Engineer: The surface our antibody Fv covers is a patch of helices and loops that includes the C-terminal tail of the target, a YbgC/FadM family acyl-CoA thioesterase from Polyangiaceae.

The target sequence is: MAAPDQKQPPPAHLTSRMTLSVRFCETDLMGIVHHANYLTYFEAGRVDWLHRRGISYEKWVEMGIHLPVVEAKLRYRKAARFDETLVVETTCAEVSRVTVRFSYRIVRGADVICEGETLLACVGNELAPKRLPPEIAAVFRSPETV

The starting design is: VH: QVQLQESGPGLVKPSETLSLTCTVSGFSIRDYFLHWVRQAPGKGLEWLGVINYKGETLYNTPFTSRLTISVDTSKNQFSLKLSSVTAADTAVYYCARSWLNAFDHWGQGTLVTVSS VL: EIVLTQSPDFQSVTPKEKVTITCRASQSVDGFLHWYQQKPDQSPKLLIKHASELQSGIPSRFSGSGSGTDFTLTINSLEAEDAATYYCQQSDSRLLTFGQGTKLEIK

Modelled complex:
Amino acid sequence: MAAPDQKQPPPAHLTSRMTLSVRFCETDLMGIVHHANYLTYFEAGRVDWLHRRGISYEKWVEMGIHLPVVEAKLRYRKAARFDETLVVETTCAEVSRVTVRFSYRIVRGADVICEGETLLACVGNELAPKRLPPEIAAVFRSPETV
Amino acid sequence: QVQLQESGPGLVKPSETLSLTCTVSGFSIRDYFLHWVRQAPGKGLEWLGVINYKGETLYNTPFTSRLTISVDTSKNQFSLKLSSVTAADTAVYYCARSWLNAFDHWGQGTLVTVSS
Amino acid sequence: EIVLTQSPDFQSVTPKEKVTITCRASQSVDGFLHWYQQKPDQSPKLLIKHASELQSGIPSRFSGSGSGTDFTLTINSLEAEDAATYYCQQSDSRLLTFGQGTKLEIK
């Protein structure tokens, strides 16, 4: 019997899904989504992920907590075009005392369009490093409420 | 100051629809989940369901066919409708808000009696 | 459905004593367990969130501990105003559930 794999996928409850339609302004002269716009799709997915756990961005700013992206990685698999429907699957892959890592899969039906991840650092109002309060860190391990 | 207040009829006939409204103030509905919880006389607390400001809901399993929760953000209100009531639905009904799914503020509660 | 079982159902206690109430979950809820106090004819009031975090405005004689399946609410040096029913509630599942309640009375 082989030893268990020490790498395990994040629990399923840490994934949320958001649907969007590609807008004309997001495409280039080839009629496909400009590669940079996939980062805005990741952001929309991340905001939706937080919202489904009861967090608005405005509330966190009032609490003096900011999570700027400090690293992003993307892999483009297939092109997407104006007016196509995409699903952004956003997963909290890892949380530490001072960082959060999200992973993303963007799909069109059965097709994987784009994959990636973002690393966010926890900072205060003056952008100085700040430790995630335990109650905020708990959000990243919580199931979506709706 | 955060307030939630239940209102609605205190007496409902069997087979009819129980209808309650919760009026909120002192916080933005956009920032919190809004819940209904009930308590039969002398019994414990029973969670009924939740709604967000977009009108998205989740209902406790026994109530999925009878319960409707809705929200009106322009009036700072959300509501409960429970159809086909019986005596088993007699309870104090609370509205509450949650932060990270802990209920940090509750309404005062309103008793609804189901009786002929 | 995650079932929360509290112990005891009822306890008669003397002021200034230490009181311990337990909540056992039918499966792990990690640290997603909260405690409420309900005095007669009043709404529930949040005491402890996420197993051990004291809610703002709650006296320090209240504390919570535990993780996984076994949780404890402790009242150090009970006061007469603490006569109430206490409930645990889990939020590890999207379907939220409460324990059956523990009633404390003062001798």
């Amino acid at each position: 019997m082989a030893a268990p794999d020490q790498k395990q996928p994040p629990p399923a409850h840490l994934t949320s899904r958001m649907t969007l339609s590609v807008r004309f302004c997001e495409t280039d002269l080839m009629g496909i989504v400009h590669h940079a716009n996939y980062l805005t799709y990741f952001e929309a997915g991340r905001v939706d992920w937080l919202h489904r756990r009861g967090i608005s961005y405005e509330k966190w700013v009032e609490m003096g907590i900011h999570l700027p992206v400090v690293e992003a990685k993307l892999r483009y698999r297939k092109a997407a075009r104006f007016d196509e429907t995409l699903v952004v699957e956003t997963t909290c892959a890892e949380v530490s005392r001072v960082t959060v890592r999200f992973s993303y899969r963007i799909v069109r039906g059965a097709d994987v369009i784009c994959e990636g991840e973002t690393l966010l650092a926890c900072v205060g109002n003056e952008l100085a490093p700040k430790r995630l309060p335990p109650e905020i860190a708990a959000v990243f391990r919580s199931p979506e409420t709706v | 100051q955060v307030q939630l207040q239940e209102s609605g009829p205190g007496l409902v006939k069997p087979s009819e629809t129980l209808s309650l409204t919760c009026t909120v103030s002192g916080f933005s509905i956009r920032d919190y989940f809004l819940h209904w919880v009930r308590q039969a006389p002398g019994k414990g607390l029973e969670w009924l369901g939740v709604i967000n400001y977009k009108g998205e809901t989740l209902y406790n399993t026994p109530f999925t066919s009878r319960l409707t929760i809705s929200v009106d953000t322009s009036k700072n209100q959300f509501s409960l409708k429970l159809s086909s009531v019986t005596a088993a639905d007699t309870a104090v009904y609370y509205c509450a808000r949650s932060w990270l799914n802990a209920f940090d503020h509750w309404g005062q509660g309103t008793l609804v009696t189901v009786s002929s | 459905e995650i079932v929360l079982t509290q112990s005891p159902d009822f306890q008669s206690v003397t002021p200034k004593e230490k009181v311990t109430i337990t909540c056992r979950a039918s499966q792990s809820v990690d640290g997603f367990l909260h405690w409420y106090q309900q005095k007669p004819d009043q709404s529930p009031k949040l005491l402890i969130k996420h197993a051990s975090e004291l809610q703002s405005g709650i006296p320090s004689r209240f504390s919570g501990s535990g993780s996984g399946t076994d949780f404890t609410l402790t009242i150090n040096s009970l006061e007469a105003e603490d006569a109430a029913t206490y409930y645990c509630q889990q939020s590890d599942s999207r379907l939220l559930t409460f324990g059956q309640g523990t009633k404390l009375e003062i001798k």

Analyst: The structures and outcomes here come from a structural model, so they are plausible predictions that no measurement has verified. H: and L: mark the binder's heavy and light chains, and target residues have no prefix. Numbering runs sequentially along each chain. Each variant is compared with the reference, the best design so far.

Engineer: H:L58, in CDR-H2, only grazes T145 in the tail. What does H:L58H do?

Analyst: It is favored by the calculation and becomes the reference. Histidine lightly touches T145 and V146, while H:E56 comes near the like-charged D48. These contacts do not explain the gain.

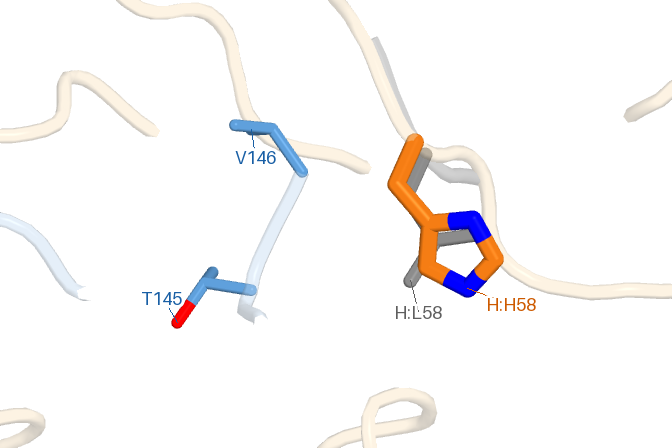
H:L58H beside T145 and V146, with the old side chain gray, the new one orange and target residues blue. Throughout, dashed lines are the polar contacts of just the one model drawn; the description keeps to bonds found in a majority of the models.

Engineer: What about H:S98Q with L:E53I? The serine, in CDR-H3, has no steady target contact, and the glutamate, in CDR-L2, sits near E135.

Analyst: The calculation favors the pair, and both carry forward. H:Q98 hydrogen-bonds to T145, L:I53 rests against E135, and L:F32 gains contact with R141. H:E56 is no longer near D48 and loses its R52 salt bridge, and H:N101 loses its bond to T145. Longer polar reach and relief of charge repulsion may both help, but their shares cannot be separated.

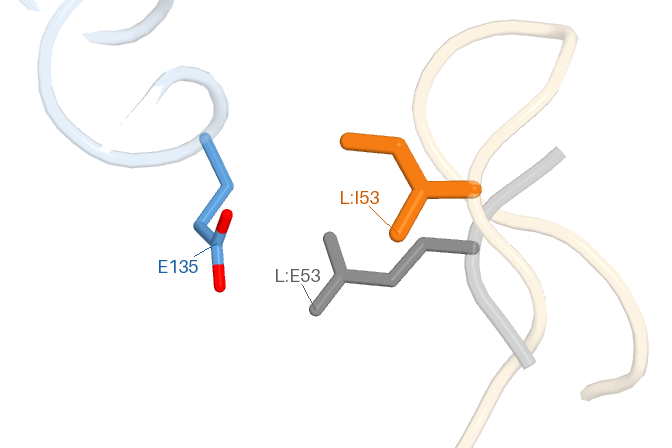
L:E53I next to target E135.

Engineer: H:F33, in CDR-H1, lies against R52, R53, G54, T145 and V146. How does H:F33W fare?

Analyst: It is disfavored, so the reference stands. Tryptophan contacts H51 and hydrogen-bonds to its backbone, but gives up R52 and R53. The larger ring probably fits less well between that helix and the tail.

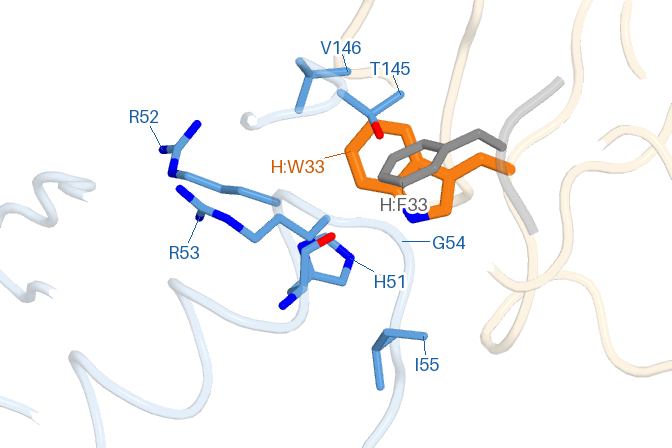
H:F33W among target residues H51 to I55, T145 and V146.

Engineer: Take H:K54E with H:L100K. H:K54, in CDR-H2, brushes H51, while H:L100, in CDR-H3, nestles against E135, I136 and V139.

Analyst: This variant is strongly disfavored by the calculation and has no reliable placement on the target. Putting a charge against nonpolar I136 and V139 may be costly, though the charge reversal at H:54 could also matter.

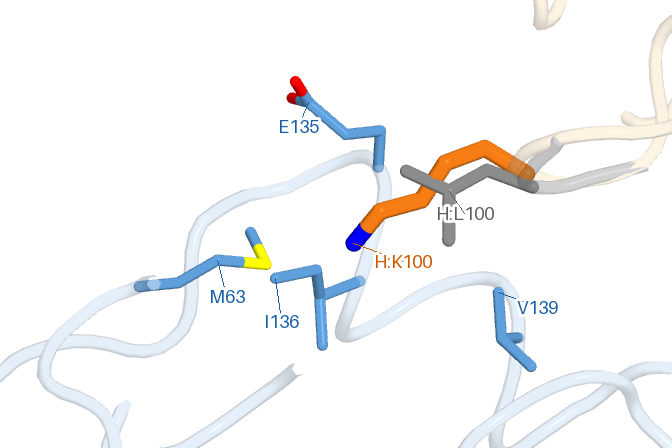
H:L100K laid onto the reference pose, with target E135, I136 and V139.

Engineer: H:H58 makes only a glancing contact with T145. What happens with H:H58Y?

Analyst: The calculation has no clear preference, and histidine stays. Tyrosine touches T145 just as lightly, which suggests that either ring suits this peripheral position.

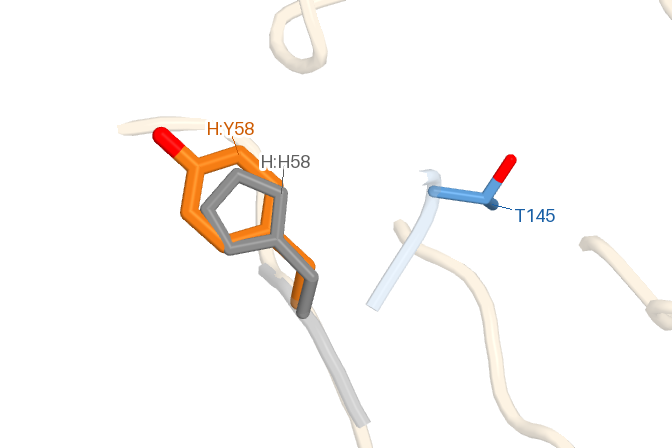
H:H58Y near target T145.

Engineer: And L:S91M with L:S93T? Both serines, in CDR-L3, just reach P143.

Analyst: Together they are disfavored, and neither is kept. The larger side chains still only skim P143, so the contacts offer no clear cause.

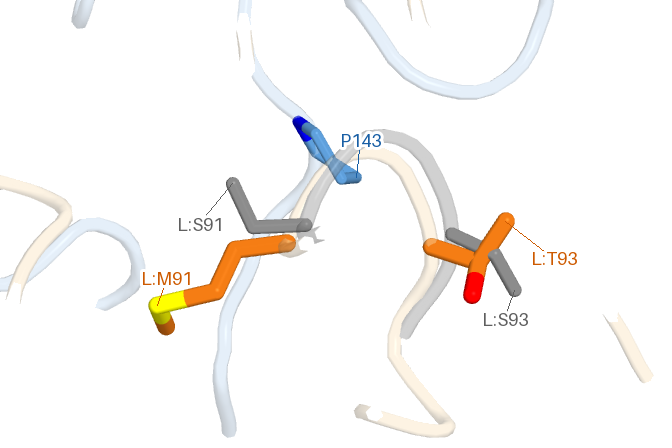
L:S91M and L:S93T around target P143.

Engineer: Consider L:H50K with L:S91W. The histidine, in CDR-L2, leans on E135 and A138, and the serine grazes P143.

Analyst: The calculation disfavors this heavily, and no dependable pose emerges. Lysine might seem a good partner for E135, but losing the histidine's packing or crowding CDR-L3 with tryptophan could outweigh that attraction.

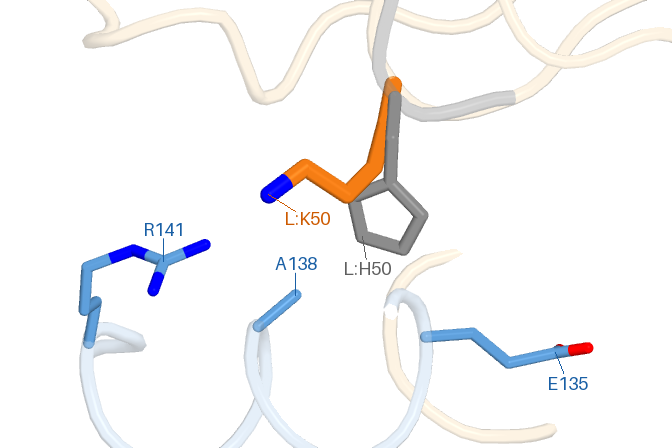
L:H50K with target E135, A138 and R141.

Engineer: L:R94, in CDR-L3, lies along E144 and forms a salt bridge with it. What does L:R94K give?

Analyst: It comes out about level, so arginine remains. Lysine keeps the packing and the salt bridge and also touches V146. Either long, positive side chain appears to serve.

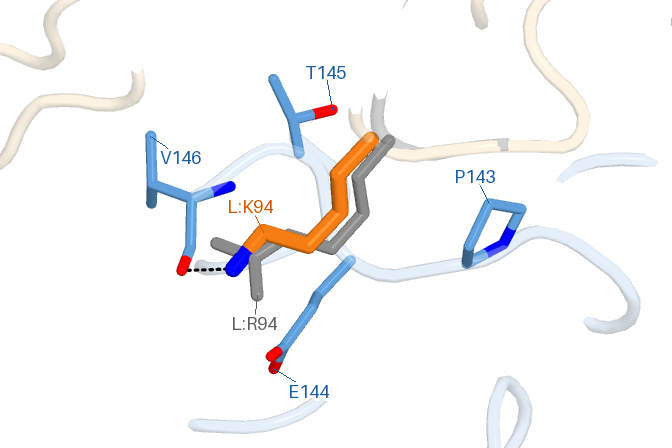
L:R94K beside target residues P143 to V146.

Engineer: How about H:Y32Q with H:L100F? In the reference, the tyrosine just reaches K59, and the leucine covers E135, I136 and V139.

Analyst: The pair is disfavored by the calculation. Glutamine still brushes K59, and phenylalanine adds I55 and M63 to the leucine's contacts. Elsewhere, H:D31 meets H51, while L:I53 loses E135. The extra bulk may disturb neighboring packing, or the tyrosine may help shape CDR-H1.

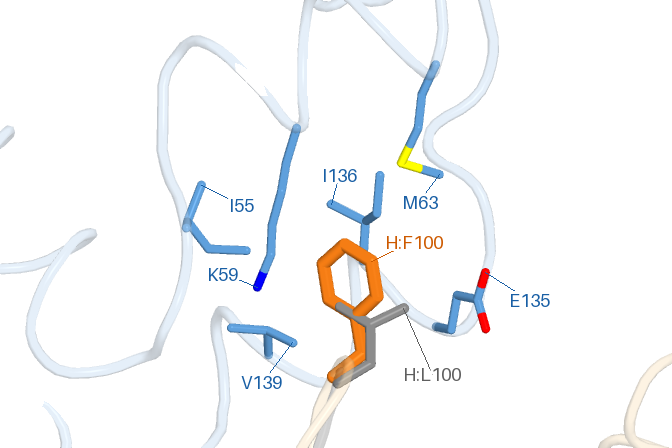
H:L100F among target I55, K59, M63, E135, I136 and V139.

Engineer: Suppose H:V50W comes with H:L100N. The valine, in CDR-H2, sits against T145, and the leucine against E135, I136 and V139.

Analyst: That is disfavored by a wide margin, and the pose is uncertain. Tryptophan could crowd the tail, and asparagine is probably a poor match for the leucine's nonpolar neighbors.

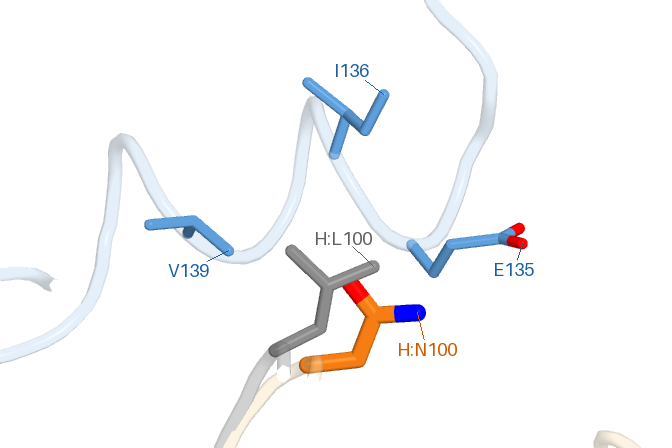
H:L100N laid onto the reference pose, with target E135, I136 and V139.

Engineer: Back at L:R94, with its packing and salt bridge to E144, what is the effect of L:R94L?

Analyst: Leucine is disfavored by the calculation, and the reference is unchanged. It settles against T145 and loses both interactions with E144. Since lysine keeps them and holds level, the lost pairing with E144 is the likely cost.

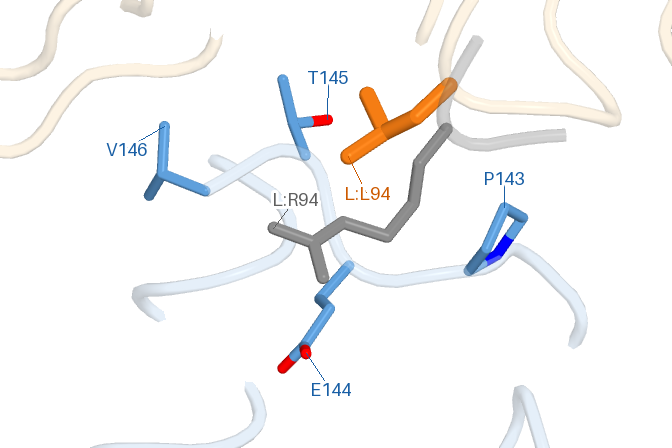
L:R94L beside target residues P143 to V146.

Engineer: What of H:D31E with H:V50Q? The aspartate, in CDR-H1, rests on K59, and the valine on T145.

Analyst: The calculation strongly disfavors them and gives no trustworthy pose. Both variants that enlarge H:V50 fare badly, hinting at limited room, but each carries another change that could be responsible.

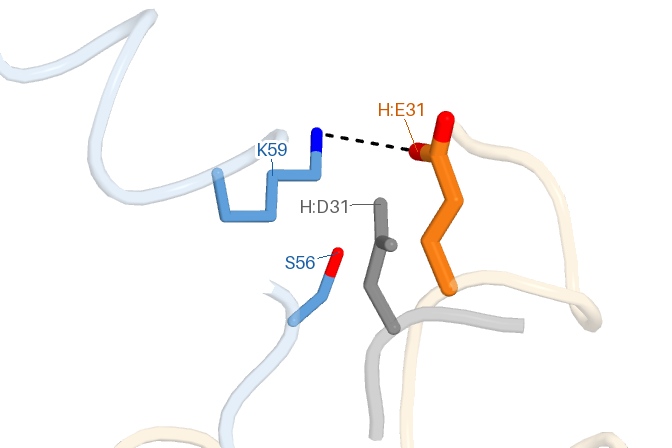
H:D31E near target S56 and K59.

Engineer: How does H:F33W do alongside H:L100F? The reference's H:F33 spans R52 to G54 and the tail's T145 and V146, and its H:L100 meets E135, I136 and V139.

Analyst: The combination is sharply disfavored, and the binder cannot be placed with confidence. The drop is larger than for H:F33W alone, so the interface may be unable to absorb added bulk at both sites at once.

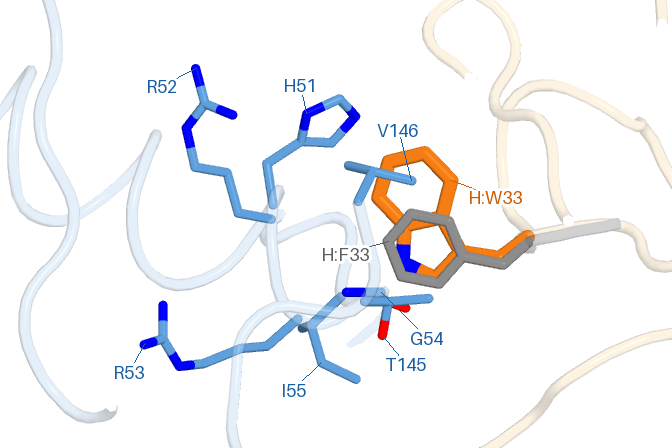
H:F33W with target residues H51 to I55, T145 and V146.

Engineer: Take H:F33L with L:D92Y. The phenylalanine has those same contacts, and the aspartate, in CDR-L3, only skims P143.

Analyst: This variant is favored by the calculation, and both changes enter the reference. Leucine keeps R53, G54, T145 and V146 but lets go of R52. H:E56 regains its salt bridge with R52, while leaving V146 and nearing D48 again, and H:N101 hydrogen-bonds to S142. The tyrosine lightly touches H13 and P143. A smaller side chain at H:33 may free R52 to pair with H:E56, though the gain could also come from L:D92Y.

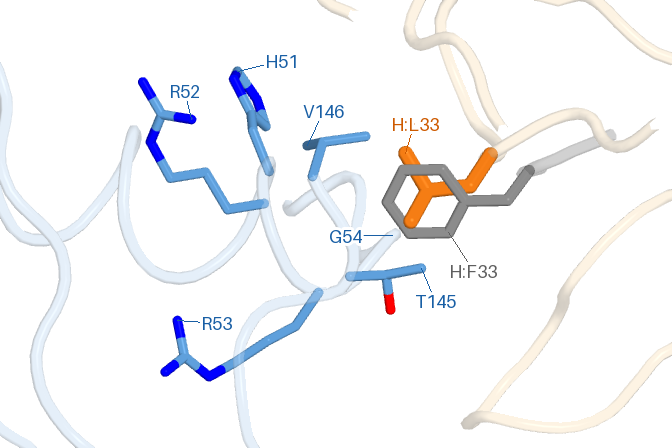
H:F33L among target residues H51 to G54, T145 and V146.

Engineer: On that reference, what does H:L100F do with L:F32L? H:L100 still covers E135, I136 and V139, and L:F32, in CDR-L1, lies across A138, R141 and S142.

Analyst: The calculation rates it about even, and neither change is kept. H:F100 again adds I55 and M63, while L:L32 retains only S142. Elsewhere, H:Q98 presses against T145, L:K49 presses against E135, and H:E56 is no longer close to D48. Packing gained at one site may offset packing lost at the other, but no variant isolates either change.

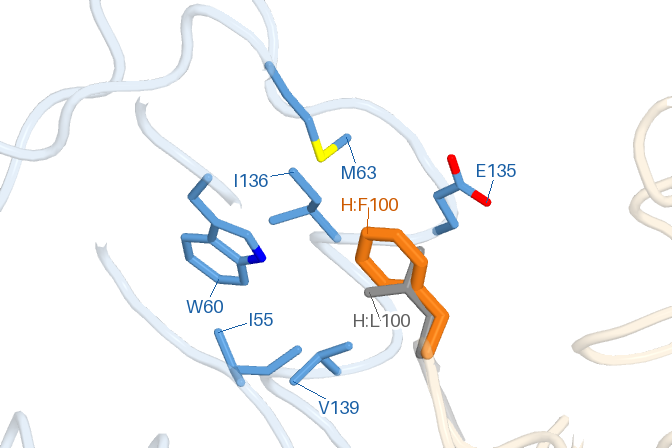
H:L100F among target I55, W60, M63, E135, I136 and V139.

Engineer: And H:Y53F with L:R94Y? The tyrosine, in CDR-H2, leans on H51. The arginine lies along E144, forms its salt bridge there and now hydrogen-bonds to the backbone of V146.

Analyst: The pair is neither favored nor disfavored, so the reference stays. H:F53 keeps the H51 contact, and H:K54 gains one. L:Y94 merely brushes E144, T145 and V146, while H:L33 loses V146 and H:Q98 loses its bond to T145. The contacts do not readily explain a level result. Added packing at H51 may compensate, and the E144 salt bridge appears dispensable in this setting.

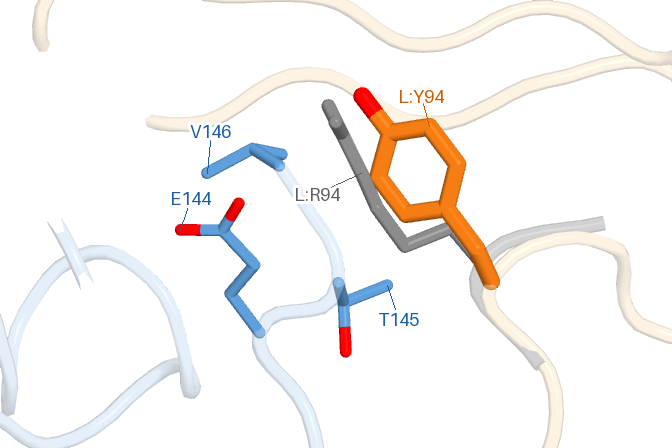
L:R94Y beside target E144, T145 and V146.

Engineer: Which design comes out best overall?

Analyst: The one carrying H:F33L, H:L58H, H:S98Q, L:E53I and L:D92Y. The calculation strongly favors it over the start, and its interface is predicted with confidence.

Its sequence is: VH: QVQLQESGPGLVKPSETLSLTCTVSGFSIRDYLLHWVRQAPGKGLEWLGVINYKGETHYNTPFTSRLTISVDTSKNQFSLKLSSVTAADTAVYYCARQWLNAFDHWGQGTLVTVSS VL: EIVLTQSPDFQSVTPKEKVTITCRASQSVDGFLHWYQQKPDQSPKLLIKHASILQSGIPSRFSGSGSGTDFTLTINSLEAEDAATYYCQQSYSRLLTFGQGTKLEIK

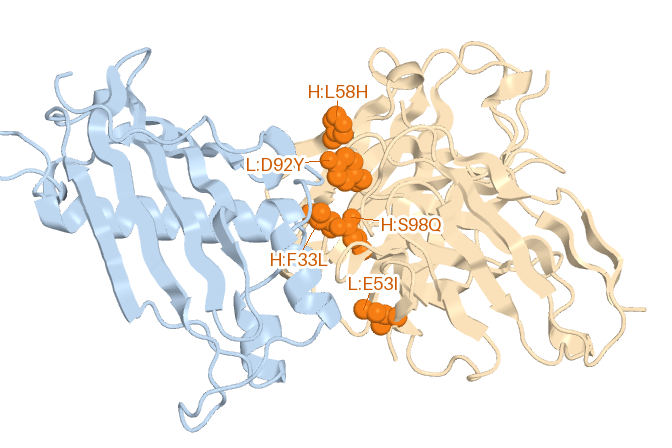
The whole final complex, with the target pale blue, the binder pale orange and the side chains that differ from the start as orange spheres.

Engineer: So what does this target want from a binder?

Analyst: The predictions favor moderately sized nonpolar side chains at the heart of the interface: leucine at H:33 between R53, G54 and the tail, valine at H:50 against T145 and V146, and leucine at H:100 against E135, I136 and V139. Rings add packing, with H:Y53 on H51, L:F32 and L:H50 around A138, and H:W99, which is never varied, on K59 and W60.

Polar partners complete the modelled site. H:Q98 bonds to T145, H:N101 to S142 and H:D31 to S56, while H:E56 pairs with R52 and the framework residue L:K49 with E135. At L:94, arginine or lysine suits E144, and the favored designs put isoleucine rather than an acid at L:53, beside E135.

The clearest things to avoid, each tested alone, are tryptophan at H:33 and leucine at L:94. The predictions also lean against lysine or asparagine at H:100 and larger side chains at H:50 or L:91, though that evidence comes only from paired changes.